Student: The target, a bacterial transcriptional regulator, has a tryptophan in a loop between helices, right at the binding site. What suits the surface around it?

The target sequence: MSLPADIAYRRDCLARHVLRHWRREEITEWLADPKHSEEYREDMRKRLNEQQKEIRRNERKPTAQQQV

The starting minibinder: MSKEKIIRSAAEEALSFIKDIVENDENVKFTKEQIEDLLEEFLEAYFHKNKISISKETLKKLVAILAKAGLIIQEYYRKKKKKKKKKN

In silico complex, binder last:
């Protein structure tokens, strides 16, 4: 049985992962893949933007707190 | 590089993908089927990024093998995440 409530969650997880581990050129090329529907591509771009904001926010904030 | 070397690297990053999820989300606990879905989505993206053609049948076999490892990694890193929070 599919996981319809978890589709958004899986996409968020993938977006977060590729932002941390892939080069930006690789991400852009992957998103441009014609196998992806236009809805998938749009949705993933939105999630990549949101996850990037989260990563930047955490990097700016944790430097002083995590070392203590 | 060789196809076998890329598949080996895909497996390593796929398990790192599971590890990252478990470390990031403190209370997540996936079923085997959920891990298989995650691995399949990741591996399709990974092989596309590396321009590797892989049959659906081979992909499913790889997912099944890696899902067993993913369950073990989930348990290990859930516990390690708690320890890491208290370190230092």
């Amino acid at each position: 049985m599919s996981l319809p409530a978890d589709i958004a969650y899986r996409r968020d997880c993938l977006a977060r992962h590729v932002l941390r581990h892939w080069r930006r050129e690789e991400i852009t090329e992957w998103l441009a893949d014609p196998k992806h529907s236009e809805e998938y591509r749009e949705d993933m771009r939105k999630r990549l933007n949101e996850q990037q904001k989260e990563i930047r926010r955490n990097e700016r904030k944790p430097t002083a707190q995590q070392q203590v | 590089m060789s196809k076998e070397k890329i598949i080996r690297s895909a497996a390593e990053e796929a398990l790192s993908f599971i590890k990252d999820i478990v470390e990031n989300d403190e209370n997540v606990k996936f079923t085997k089927e959920q891990i298989e879905d995650l691995l399949e989505e990741f591996l399709e993206a990974y092989f596309h990024k590396n321009k590797i053609s892989i049959s659906k049948e081979t992909l499913k076999k790889l997912v099944a093998i890696l899902a067993k490892a993913g369950l073990i990694i989930q348990e290990y890193y859930r516990k390690k995440k708690k320890k890491k929070k208290k370190k230092n």

Tutor: Each mutant is compared with the incumbent, the best design so far. All structures and binding changes here are computed predictions, not laboratory measurements. Substitutions are always in the binder, and the partners they touch belong to the target.

Student: Take Glu13 to Pro, Ala45 to Arg and Tyr46 to Phe. Glu13 hydrogen-bonds to target His17 and Trp22, Ala45 rests on Trp22 and Trp30, and Tyr46 touches Trp22.

Tutor: This mutant is predicted to bind far worse, with no reliable placement on the target. Proline may disrupt the first helix, or arginine may crowd the tryptophans, but the causes cannot be separated.

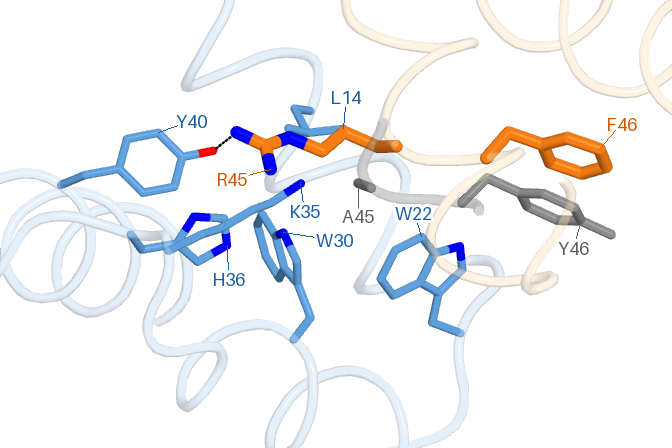
Ala45 to Arg and Tyr46 to Phe near target Trp22 and Trp30, with old side chains gray, new ones orange and target residues blue. Dashes in these pictures mark polar contacts in a single prediction; the discussion ignores those that don't recur across predictions.

Student: What about Asn24 to Arg? The asparagine only grazes target Arg16 and Arg20.

Tutor: That is expected to enhance affinity, making it the incumbent. Arg24 lies along Arg16 and forms a salt bridge with target Glu54. The longer reach apparently outweighs the nearby positive charge.

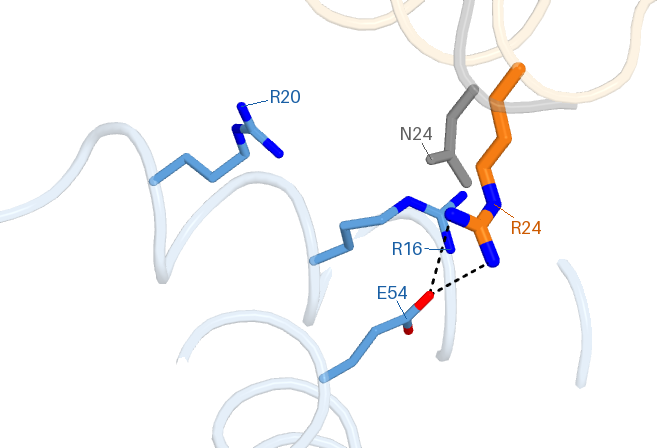
Asn24 to Arg with target Arg16, Arg20 and Glu54.

Student: Consider Glu41 to Asp, Phe42 to Tyr and His48 to Phe. Glu41 pairs with target Arg10 and touches Leu14, Phe42 meets His17, and His48 touches Trp30 and hydrogen-bonds to Asp33.

Tutor: The mutant is predicted to bind better, and all three carry forward. Asp41 keeps the salt bridge, Tyr42 adds a hydrogen bond to Trp22, and Phe48 covers Glu29, Trp30 and Asp33. These gains may share the credit, although binder Glu13 loses its hydrogen bonds.

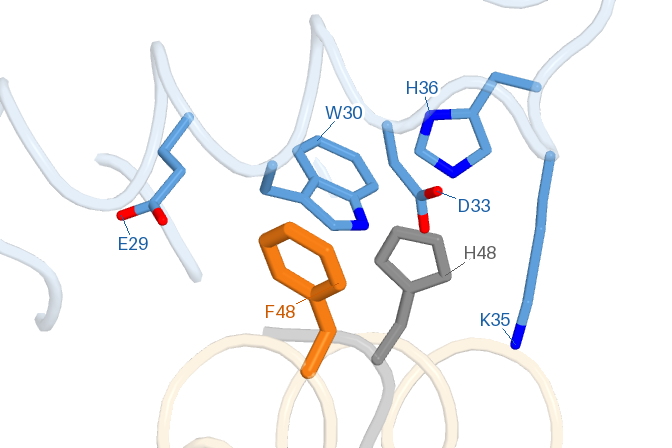
His48 to Phe with target Glu29, Trp30 and Asp33.

Student: And Arg24 to Glu, Asp25 to Ile and Lys51 to Arg? Arg24 lies against target Arg16, Asp25 hydrogen-bonds to Tyr9, and Lys51 pairs with Glu29.

Tutor: Together they are expected to reduce affinity sharply. Yet Glu24 forms salt bridges with Arg16 and Arg20, and Arg51 still pairs with Glu29. Ile25 touches Tyr9 but cannot hydrogen-bond through its side chain, one possible cost.

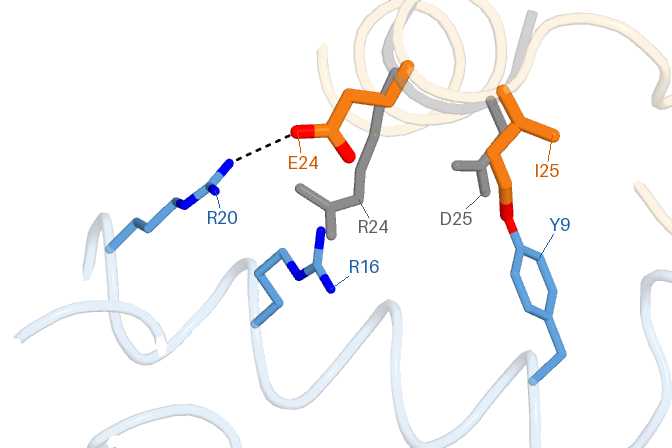
Arg24 to Glu and Asp25 to Ile with target Tyr9, Arg16 and Arg20.

Student: How about Phe17 to Asp, Ile21 to Ala and Asn50 to Tyr? Phe17 covers target Cys13, Leu14 and His17, Ile21 meets Tyr9 and Cys13, and Asn50 has no stable partner.

Tutor: This one is predicted to bind worse, and the binder shifts position. Asp17 touches Cys13 and makes a backbone hydrogen bond with Tyr9, Ala21 only brushes Tyr9, and Tyr50 finds no partner. Lost hydrophobic packing is the likely cause.

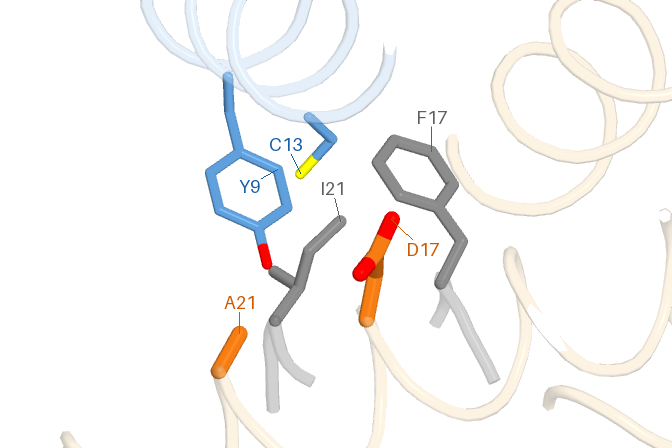
Phe17 to Asp and Ile21 to Ala near target Tyr9 and Cys13, with the old binder overlaid on the new pose.

Student: Now Glu13 to Ala, Val22 to Ser and Phe30 to Leu. Glu13 hardly reaches target His17, Val22 has no lasting contact, and Phe30 leans on Tyr9.

Tutor: These are expected to enhance affinity, giving a new incumbent. The three new side chains make little or no contact, but binder Asp20 gains a hydrogen bond to target His21, and binder Tyr42 reaches Leu14. The benefit may be indirect.

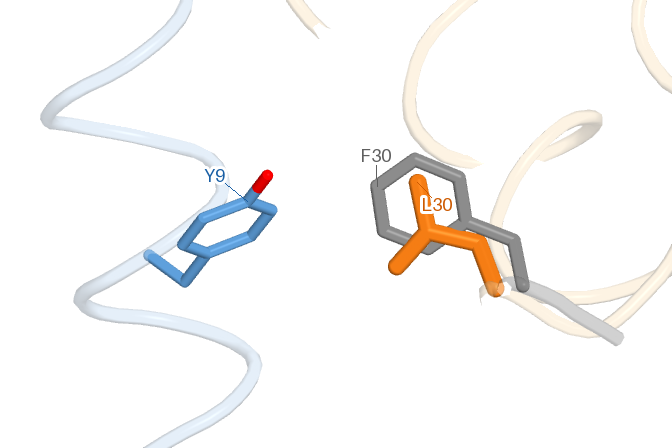
Phe30 to Leu beside target Tyr9.

Student: What of Ile21 to Asp, Arg24 to His and Ala45 to Leu? Ile21 sits on target Cys13, Arg24 on Arg16, and Ala45 on both tryptophans.

Tutor: The prediction is worse binding. Asp21 trades Cys13 for a hydrogen bond to Tyr9, His24 stays on Arg16, and Leu45 also reaches Val18. Binder Phe17 and Tyr42 both lose target Leu14, suggesting disturbed packing.

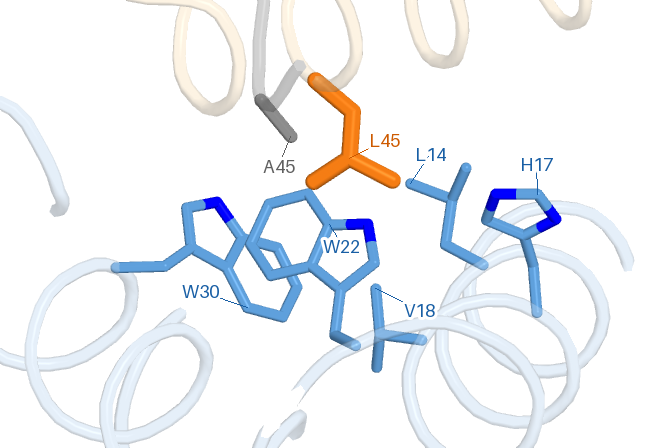
Ala45 to Leu with target Val18, Trp22 and Trp30.

Student: Take Arg24 to Phe, Asp25 to Gly and Asp37 to Glu. The originals meet target Arg16, Tyr9 and Arg10, respectively.

Tutor: Expected affinity falls. Phe24 lies against Arg16 and Arg20, and Glu37 preserves the salt bridge to Arg10, but Gly25 lets go of Tyr9. That loss again points to Asp25, without isolating it.

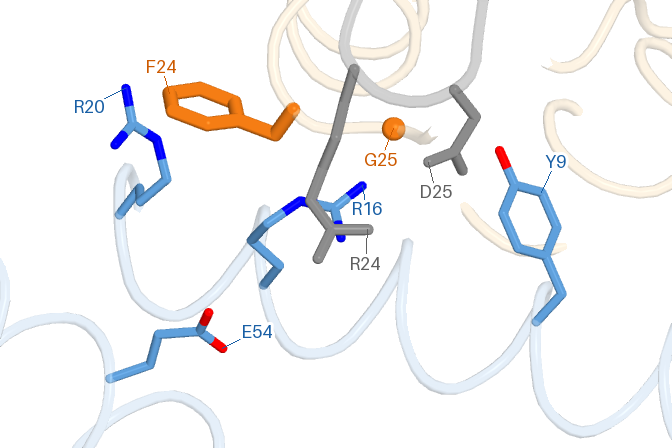
Arg24 to Phe and Asp25 to Gly with target Tyr9, Arg16 and Arg20.

Student: And Leu38 to Phe, Ala45 to Leu and Gln74 to His? Leu38 touches target Arg10, Ala45 the tryptophans, and Gln74 nothing consistently.

Tutor: This mutant is predicted to bind worse. Phe38 adds Tyr9 and Cys13, Leu45 adds Leu14 and Val18, and His74 stays clear. However, binder Tyr42 and Asp20 lose their hydrogen bonds to Trp22 and His21, so the bulk may displace useful contacts.

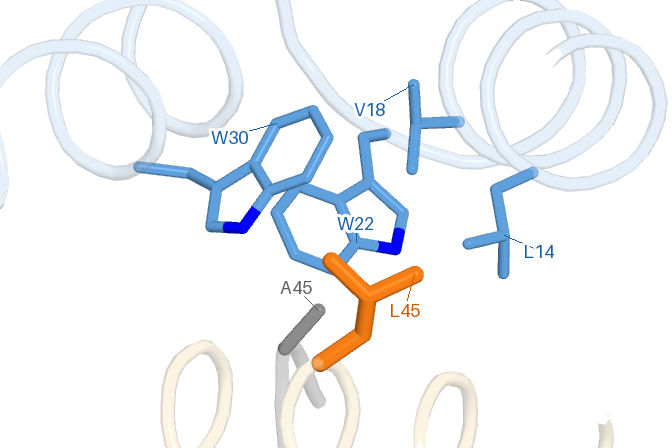
Ala45 to Leu with target Leu14, Val18, Trp22 and Trp30.

Student: What does Ile21 to Ala do alone, given its contact with target Cys13?

Tutor: It is expected to reduce affinity greatly. Alanine scarcely reaches Tyr9 or Cys13, and binder Tyr42 switches its hydrogen bond from Trp22 to His17. Isoleucine's branched hydrocarbon probably fills space that a methyl group leaves empty.

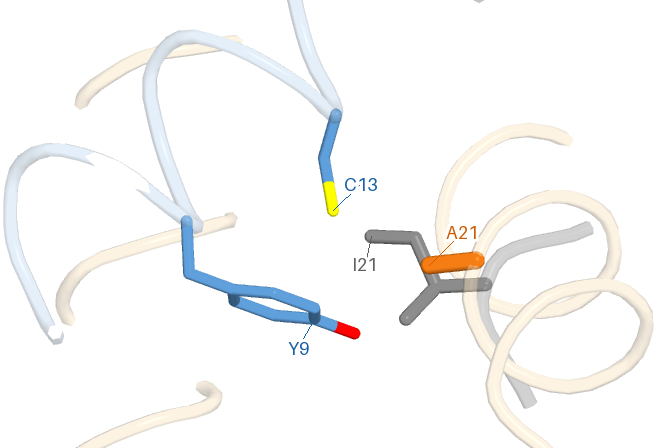
Ile21 to Ala with target Tyr9 and Cys13.

Student: And Ala45 to Leu alone, where alanine meets target Trp22 and Trp30?

Tutor: Predicted binding is much worse. Leucine touches the same tryptophans, while binder Asp37 comes near the like-charged target Asp6. The rings seem to leave room for only a small side chain.

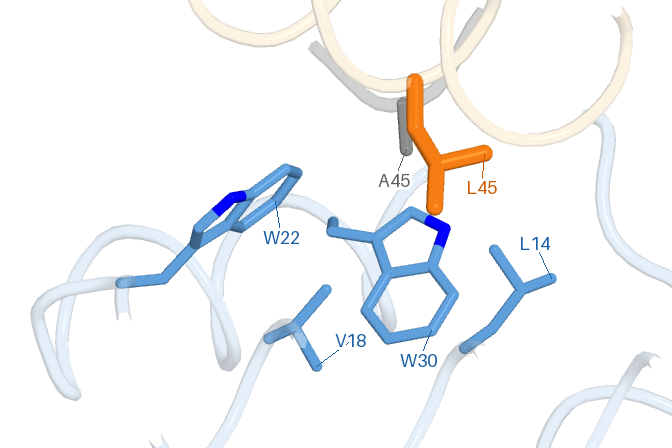
Ala45 to Leu with target Leu14, Val18, Trp22 and Trp30.

Student: How does Phe17 to Asp fare by itself? The ring spans target Cys13, Leu14 and His17.

Tutor: A large drop in affinity is expected. Aspartate keeps only Cys13, and binder Asp20 loses its bond to His21. A short, charged group is probably a poor cover for this largely nonpolar patch.

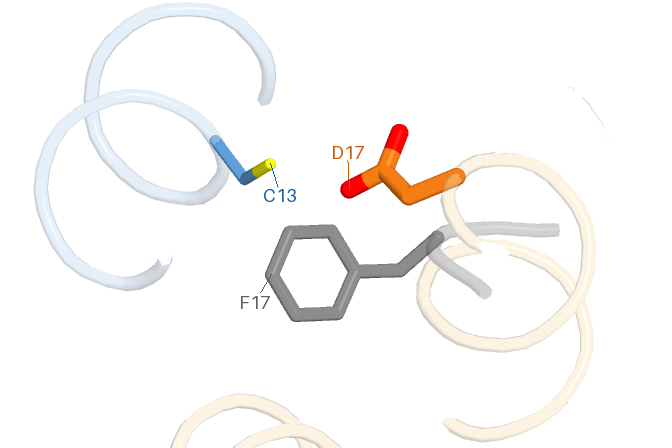
Phe17 to Asp near target Cys13, with the old binder overlaid on the new pose.

Student: Consider Ala13 to Glu, Leu38 to Glu and Phe48 to Tyr. Ala13 grazes target His17, Leu38 touches Arg10, and Phe48 covers Glu29, Trp30 and Asp33.

Tutor: The combination is predicted to bind worse. Glu13 and Tyr48 keep the same partners, while Glu38 touches Arg10 and Cys13 without forming a salt bridge. Burying that charge may be costly, but the contacts do not settle it.

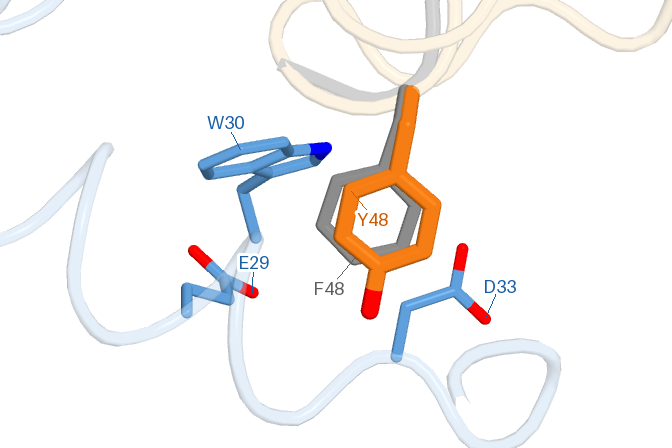
Phe48 to Tyr with target Glu29, Trp30 and Asp33.

Student: What about Glu36 to Ile, where the glutamate has no regular partner?

Tutor: Predicted affinity is essentially unchanged, and the incumbent stays. Isoleucine also stays clear of the target, which probably explains the indifference.

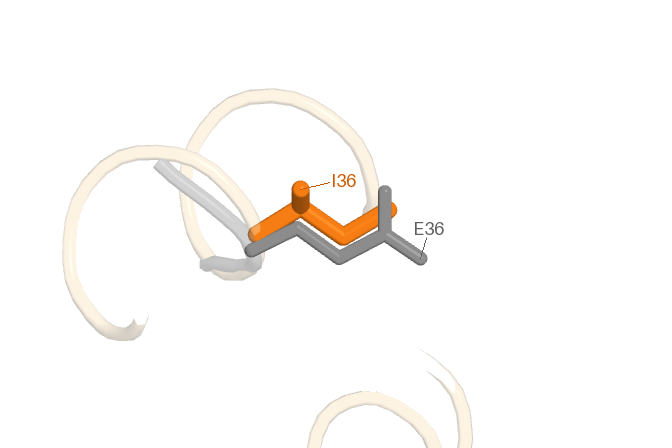
Glu36 to Ile, with no target residue close enough to draw.

Student: Suppose Phe17 to Asp, Leu38 to Phe and Ala45 to Leu come together. The originals cover the target's Cys13 patch, Arg10 and the tryptophans, respectively.

Tutor: That mutant is predicted to bind far worse. The binder shifts, with Asp17 keeping only Cys13, Phe38 adding Tyr9 and Cys13, and Leu45 adding Val18. The extra contacts apparently cannot offset two substitutions that are each unfavorable alone.

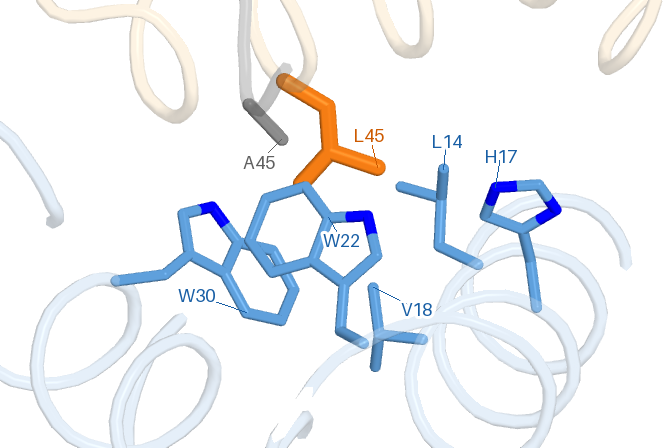
Ala45 to Leu with target Leu14, His17, Val18, Trp22 and Trp30.

Student: And Asp20 to Glu, Lys49 to Phe and Lys51 to Glu? Asp20 hydrogen-bonds to target His17 and His21 and pairs with Arg20, Lys49 touches Trp22 and Glu26, and Lys51 pairs with Glu29.

Tutor: They are expected to reduce affinity severely. Glu20 keeps both histidines but loses Arg20, Phe49 keeps the lysine's partners, and Glu51 leaves Glu29. Binder Tyr42 also loses its bond to Trp22. The broken salt bridges and the loss of positive charge beside target glutamates plausibly contribute.

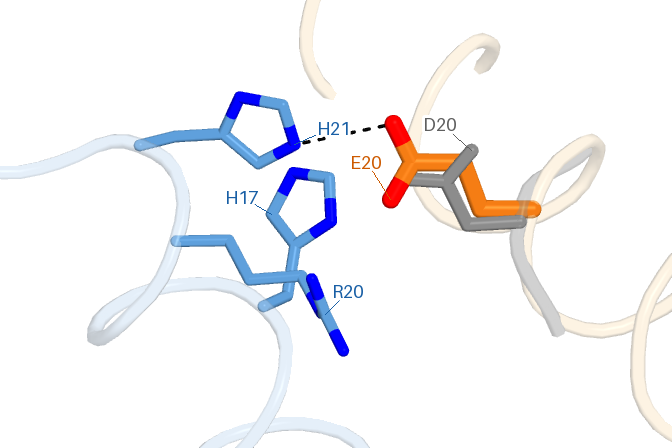
Asp20 to Glu with target His17, Arg20 and His21.

Student: Which design comes out best?

Tutor: The one combining Glu13 to Ala, Val22 to Ser, Asn24 to Arg, Phe30 to Leu, Glu41 to Asp, Phe42 to Tyr and His48 to Phe. It is predicted to bind far better than the start, with a confidently modelled interface.

Its sequence: MSKEKIIRSAAEAALSFIKDISERDENVKLTKEQIEDLLEDYLEAYFFKNKISISKETLKKLVAILAKAGLIIQEYYRKKKKKKKKKN

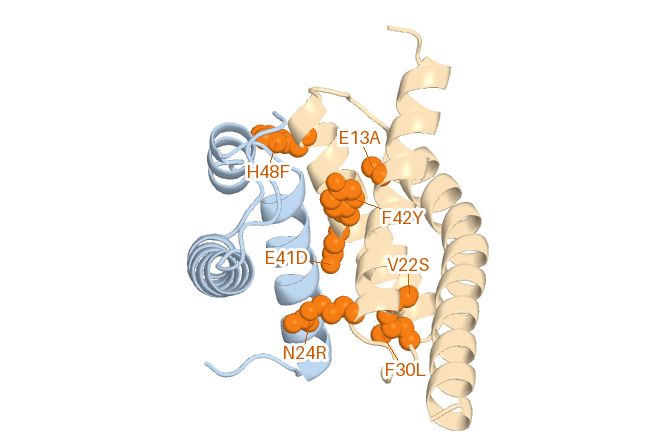
The final complex, with the target pale blue, the binder pale orange and side chains differing from the start as orange spheres.

Student: So what does this target want?

Tutor: The clearest predictions favor binder Phe17 and Ile21 as hydrophobic cover around target Cys13, a small Ala45 against Trp22 and Trp30, and Arg24 rather than asparagine beside Arg16.

With less certainty, since the evidence comes from combined substitutions, they favor aromatic Tyr42 and Phe48 by the tryptophans, and Leu38 against Arg10. They also favor binder aspartates at 20 for target Arg20 and the histidines, at 25 for Tyr9, and at 37 and 41 for Arg10, plus lysines at 49 and 51 facing Glu26 and Glu29.

They argue against adding bulk at binder position 45, shrinking 21 or putting aspartate at 17, and against assuming that more contacts mean a better fit.